Engineer: The target is a Bacteroidota protein with a sugar 3,4-ketoisomerase QdtA cupin domain: MNTMVRITPLDPVGNDERGYTCEYFHERMGRHLVIFRKAGTISGNHYHKGLSLTKSPEILILLSGQATLRYGNIQEPKIASIDIIVPSKIEIDAYVWHEIVTITDCTFIELGSLSEHAADTFRV

The starting design is an 88-residue minibinder: QPPPRDLNVDPNAELSDEELFEINRGLLSGEVRPTPELLKLVINNSIPEAAGYILGLLARRFGKDDPVIRAAIEALKADPEAARYFGR

Predicted complex (target, then binder):
Amino acid sequence: MNTMVRITPLDPVGNDERGYTCEYFHERMGRHLVIFRKAGTISGNHYHKGLSLTKSPEILILLSGQATLRYGNIQEPKIASIDIIVPSKIEIDAYVWHEIVTITDCTFIELGSLSEHAADTFRV
Amino acid sequence: QPPPRDLNVDPNAELSDEELFEINRGLLSGEVRPTPELLKLVINNSIPEAAGYILGLLARRFGKDDPVIRAAIEALKADPEAARYFGR
Repeated sequence: MNTMVRITPLDPVGNDERGYTCEYFHERMGRHLVIFRKAGTISGNHYHKGLSLTKSPEILILLSGQATLRYGNIQEPKIASIDIIVPSKIEIDAYVWHEIVTITDCTFIELGSLSEHAADTFRV
Repeated sequence: QPPPRDLNVDPNAELSDEELFEINRGLLSGEVRPTPELLKLVINNSIPEAAGYILGLLARRFGKDDPVIRAAIEALKADPEAARYFGR
């Protein structure tokens, strides 16, 4: 079990010739972000301190595309990398440095607002 | 809906993380009025990503032509990293 990040594939609850349907469960209310990122871009290179409730942990849903999560504890030099299976829920703990590298165009949802993000974003 | 509050600040002060967070929450909620000194304080204590997003959010609320917001945005446009985090 990963103690810094958790990636949970969303198994289909329905699947046919039109595509698939997945569920995710969450109790976060309020504003959420819908995020598009072009292939070959980098997002993040930061960490959060959990001052915003939606950053302990940060939760993203990768809806489409291929992306890699790079991450590490801010107190250690080790950087790990994981390819994200689509669709997946991505949980990133406070005090974990991270960046997402897109291989293709990607769409995410973040369970939190831009205000909560902006007020709790730091660089190592 | 009460009027926003004015904060009297030293724009060159060093803030704790918690102080910066509370100032940003007040600005973004509309409880605290943006002033040139206050926005300079926030910018000086924020990484470019955070400063860019905060000013972008304030610009959507007050308009890009608000003199206080416009001045802060122009100061940050000198930093290309911060500029990429404004709303379009």

Where do they meet?

Analyst: Mainly along the target's helix from Leu114 to Ala119, with loop residues His46, Lys49, Leu51, Ser52 and Thr121 to Arg123 around it. The binder faces them chiefly with helices 1 and 3. All structures and binding changes here come from a model's predictions, not from measurements. Each variant is compared with its parent, the best design so far.

Engineer: What happens with tyrosine 53 to phenylalanine, in binder helix 3?

Analyst: Computed binding goes down sharply. Tyr53 rests against the target's Leu114, His117 and Ala118, but with Phe53 the model finds no reliable arrangement. Only a hydroxyl is removed, so a polar tip may matter here.

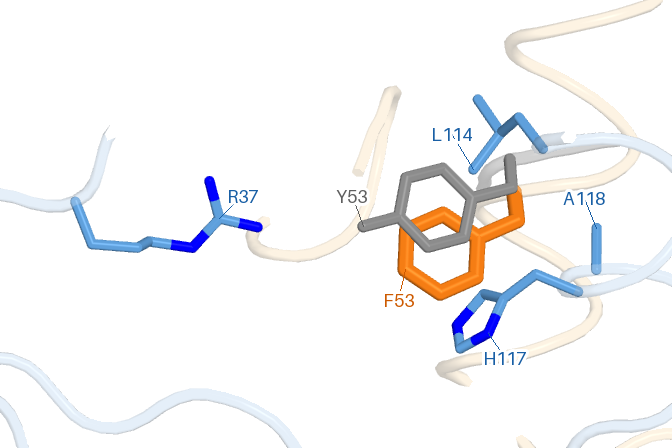
Tyrosine 53 to phenylalanine near target Leu114, His117 and Ala118, with the old side chain gray, the new one orange and target residues blue. In every panel, a dashed line is a polar contact in that particular model; some don't hold up in repeat predictions, and the text doesn't count them.

Engineer: And asparagine 24 to isoleucine, in helix 1?

Analyst: The predicted effect is positive. Asn24 only grazes the target's Ala119, whereas Ile24 settles against it, plausibly because a hydrocarbon suits alanine's methyl group. Although binder Asp17 loses contact with target Phe122, this variant becomes the parent.

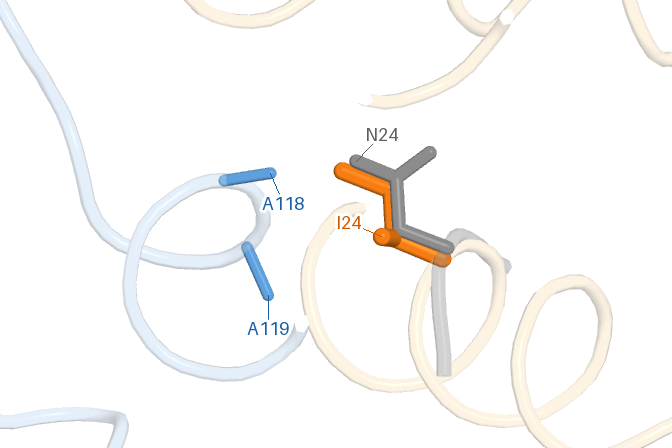
Asparagine 24 to isoleucine beside target Ala118 and Ala119.

Engineer: What about leucine 57 to glutamate, in helix 3?

Analyst: It comes out far behind in the prediction. Leu57 lies against target Leu114 and Ser115, while glutamate only brushes Ser115. A charged group is probably a poor neighbour for the target's leucine.

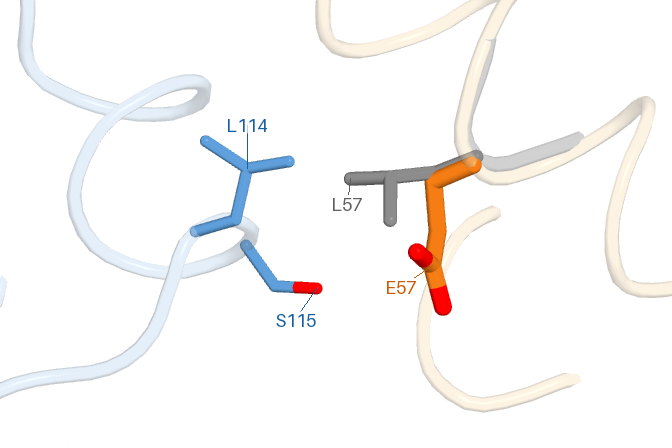
Leucine 57 to glutamate beside target Leu114 and Ser115.

Engineer: Leucine 28 to glutamine, in helix 1?

Analyst: That is predicted to impair binding greatly. Both side chains contact target Ser115, so the contacts don't explain it. The position may prefer a nonpolar residue.

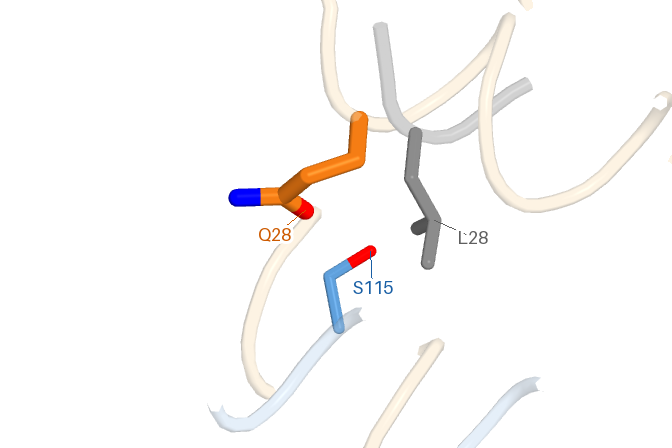
Leucine 28 to glutamine beside target Ser115.

Engineer: How does isoleucine 24 to glutamate fare?

Analyst: The predicted effect is strongly negative. Where Ile24 covers target Ala119, glutamate leaves the binder without a dependable placement. Alanine's methyl group offers a charge no partner, which may be why.

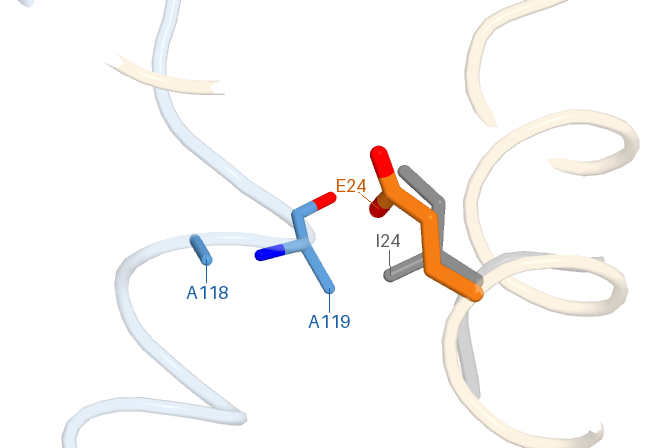
Isoleucine 24 to glutamate, overlaid on the parent's pose, near target Ala118 and Ala119.

Engineer: And leucine 57 to phenylalanine?

Analyst: Computed binding drops steeply. The ring still meets target Leu114 but gives up Ser115. Being hydrophobic seems insufficient, and leucine's shape probably counts too.

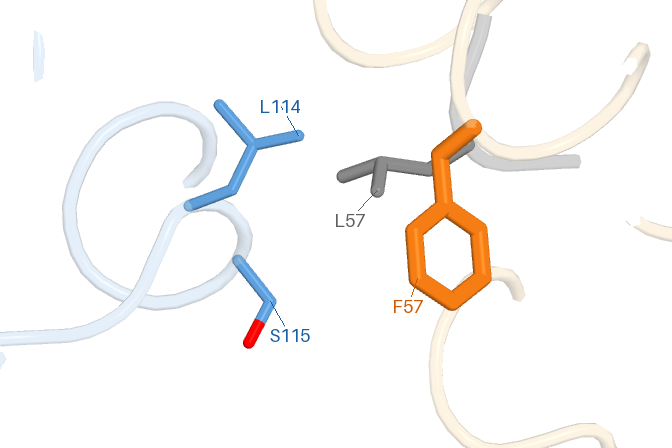
Leucine 57 to phenylalanine beside target Leu114 and Ser115.

Engineer: What does aspartate 17 to glutamate do, in helix 1?

Analyst: It falls far behind in the prediction. Asp17 touches target Lys49 and forms a salt bridge with it, but the Glu17 complex is uncertain. The charge is unchanged, so the extra methylene may put the carboxylate out of position.

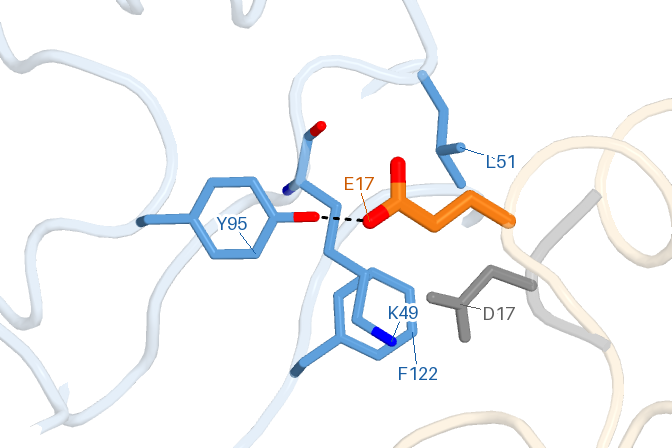
Aspartate 17 to glutamate near target Lys49, Leu51, Tyr95 and Phe122.

Engineer: Phenylalanine 21 to glycine, in the same helix?

Analyst: The predicted effect is large and negative. Phe21 spans target Leu51, Ser52 and Ala119, and with glycine no convincing complex emerges. Removing the side chain presumably leaves a gap, and glycine can also loosen a helix.

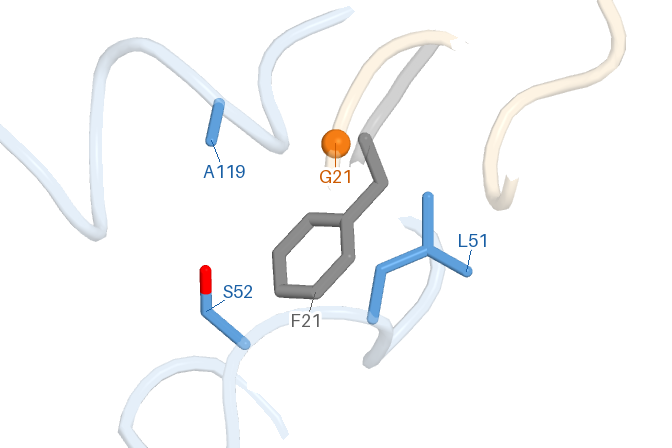
Phenylalanine 21 to glycine, overlaid on the parent's pose, near target Leu51, Ser52 and Ala119.

Engineer: And phenylalanine 21 to histidine?

Analyst: Computed binding goes up. Of phenylalanine's partners, His21 keeps target Leu51, and it adds a hydrogen bond to that residue's backbone. A ring that both fills space and bonds seems to suit this loop. The new parent carries Ile24 and His21.

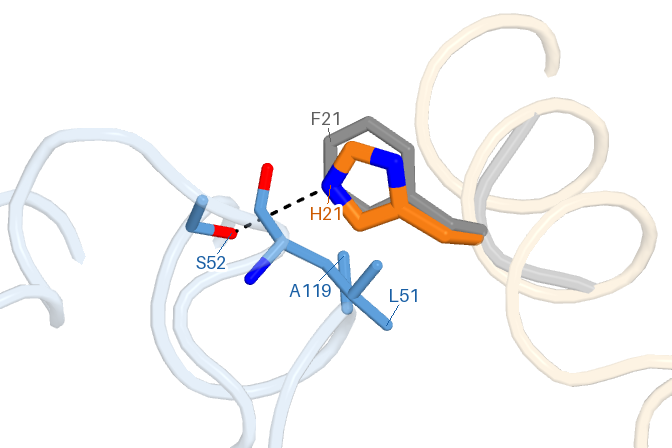
Phenylalanine 21 to histidine near target Leu51, Ser52 and Ala119.

Engineer: What about leucine 57 to histidine?

Analyst: It is predicted to impair binding severely. Leucine's contacts with target Leu114 and Ser115 dwindle to a glancing touch on Leu114. As with phenylalanine, a flat ring appears to fit poorly.

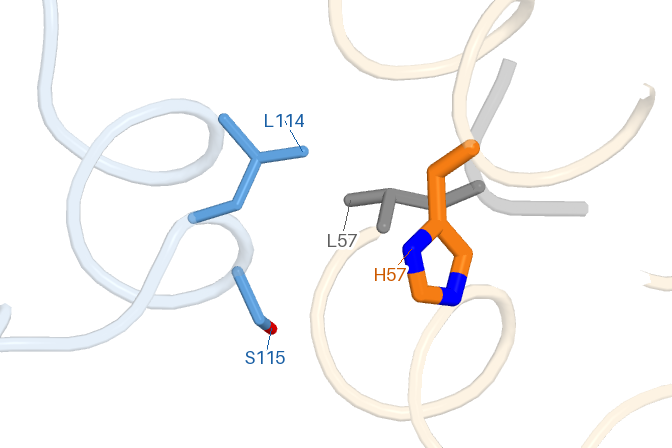
Leucine 57 to histidine beside target Leu114 and Ser115.

Engineer: Suppose we combine leucine 28 to asparagine, isoleucine 47 to valine, glutamate 49 to aspartate and leucine 57 to isoleucine?

Analyst: Together they come out far behind in the prediction, with no trustworthy placement. In the parent, Leu28 and Leu57 both meet target Ser115, and loop residue Ile47 lies along target Thr121, Phe122 and Arg123. Glu49, in helix 3, hydrogen-bonds to target His46 and His117 and forms a salt bridge with Arg123. Shorter side chains might not reach these partners, but no single substitution can be blamed.

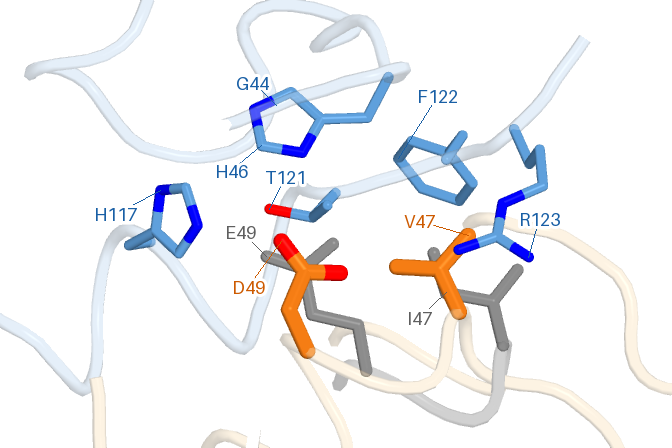
Isoleucine 47 to valine and glutamate 49 to aspartate near target His46, His117 and Thr121 to Arg123.

Engineer: And isoleucine 47 to glutamate alone?

Analyst: Computed binding falls a long way. Ile47's fit against target Thr121, Phe122 and Arg123 gives way to an unresolved complex. Despite the nearby arginine, this spot seems to need nonpolar contact more than an opposite charge.

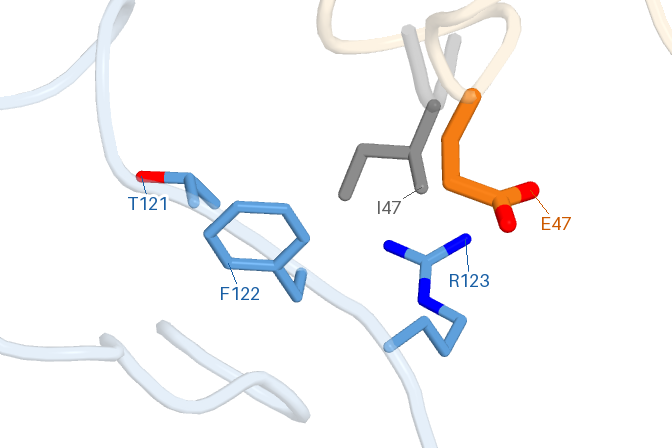
Isoleucine 47 to glutamate, overlaid on the parent's pose, near target Thr121, Phe122 and Arg123.

Engineer: What comes of tyrosine 53 to glutamine?

Analyst: It is predicted to improve binding. In this parent, Tyr53 leans on target Leu114 and His117. Gln53 keeps Leu114, reaches Ala118 and hydrogen-bonds to His117. Given phenylalanine's result, a polar end seems more useful here than a ring. Gln53 joins the parent.

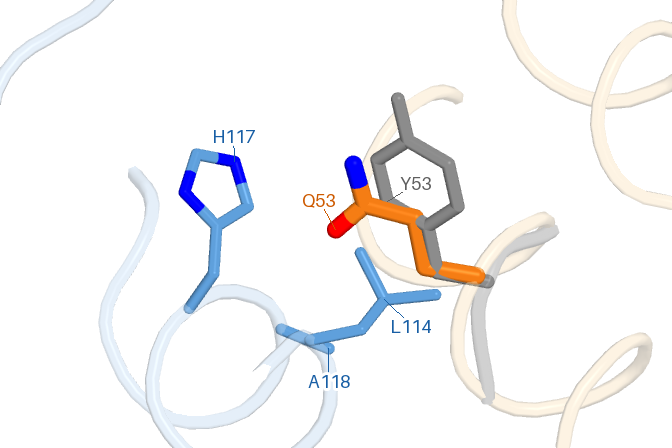
Tyrosine 53 to glutamine near target Leu114, His117 and Ala118.

Engineer: Glutamate 81 to isoleucine, in helix 5?

Analyst: The predicted effect is negative. Glu81 forms a salt bridge with target Arg123, which isoleucine hardly reaches. Binder Asp17 regains target Phe122, but that apparently doesn't make up for the lost charge pair.

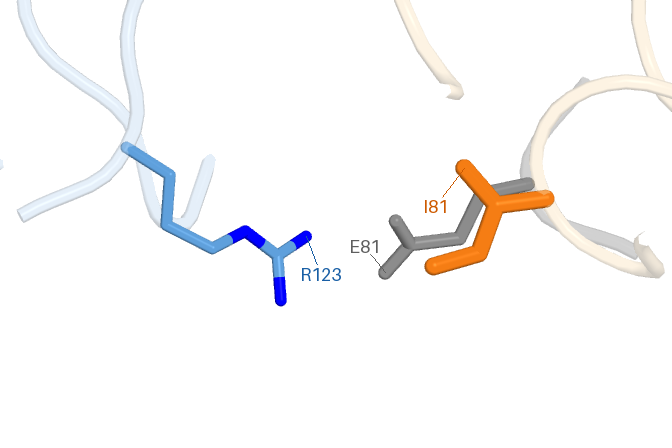
Glutamate 81 to isoleucine beside target Arg123.

Engineer: What about serine 16 to threonine, arginine 25 to methionine, leucine 28 to valine and leucine 76 to alanine together?

Analyst: This variant comes out ahead in the prediction and becomes the parent. In helix 1, Arg25 has no lasting target contact, whereas Met25 lies across target Ser115, Glu116 and Ala119. Val28 keeps leucine's contact with Ser115. Positions 16, in a loop, and 76, in helix 4, make no consistent contact before or after.

Elsewhere, binder Asp17 picks up target Leu51 and Phe122, and binder Glu18 also meets Leu51. Binder His21 loses its packing against target Ser52 and a hydrogen bond to the Ala119 backbone, both present in the previous parent. Methionine's added surface may help, but the credit belongs to the set.

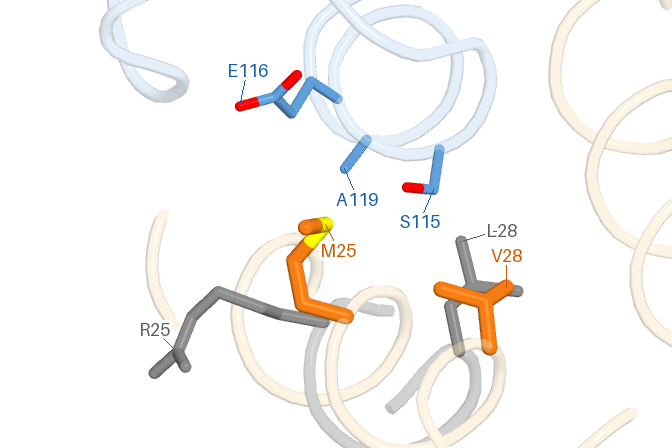
Arginine 25 to methionine and leucine 28 to valine near target Ser115, Glu116 and Ala119.

Engineer: And glutamate 19 to glutamine, in helix 1?

Analyst: Computed binding is essentially unchanged. Neither side chain holds a contact with the target, so the charge probably matters little. The parent keeps Glu19.

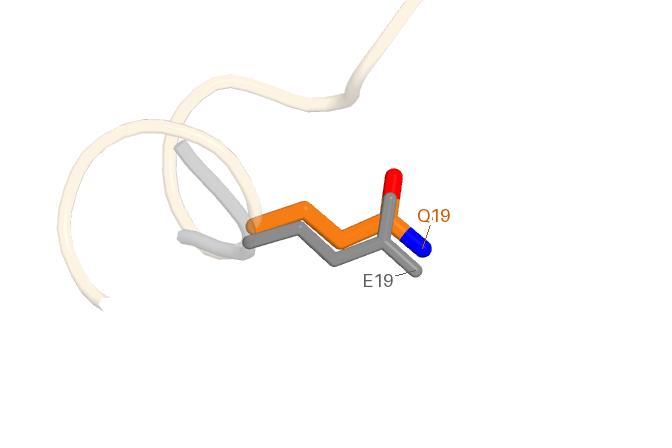
Glutamate 19 to glutamine, with no target residue close enough to draw.

Engineer: Which design is best overall?

Analyst: The one carrying Thr16, His21, Ile24, Met25, Val28, Gln53 and Ala76: QPPPRDLNVDPNAELTDEELHEIIMGLVSGEVRPTPELLKLVINNSIPEAAGQILGLLARRFGKDDPVIRAAIEAAKADPEAARYFGR

It comes out far ahead of the start in the prediction, with a confidently modelled interface.

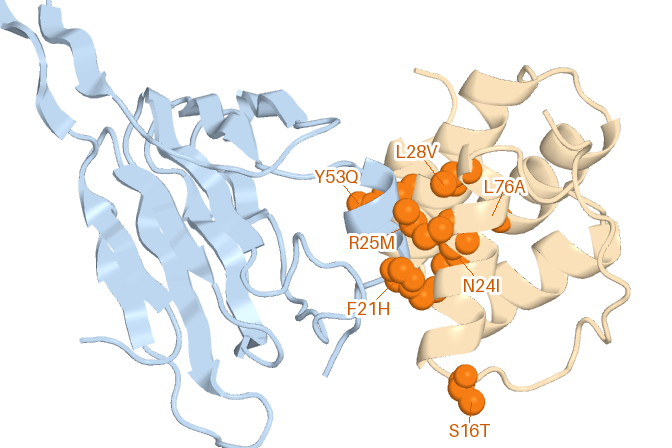
The final complex, with the target pale blue, the binder pale orange and side chains that differ from the start as orange spheres.

Engineer: So what does this target want from a binder?

Analyst: The predictions favor nonpolar side chains along the target's helix: binder Ile24 on Ala119, Leu57 on Leu114 and Ser115, and leucine or valine at 28 on Ser115. Met25 adds cover, though its own contribution is unclear. Binder Ile47 supplies similar contact along the target's Thr121 to Arg123 loop.

They also favor polar side chains at binder positions 21 and 53. In the final design, His21 touches target Leu51 and Ala119 and hydrogen-bonds to Ser52, while Gln53 retains only its Leu114 contact, so the exact hydrogen bonds are less certain than the preference. Acids pair with the target's positive charges: Asp17 with Lys49, and Glu49 and Glu81 with Arg123, with Glu49 also bonding to His46 and His117.

On the binder, the predictions argue against glutamate at 24, 47 or 57, glutamine at 28, rings at 57, phenylalanine at 53, glycine at 21, a longer acid at 17 and a nonpolar replacement for Glu81.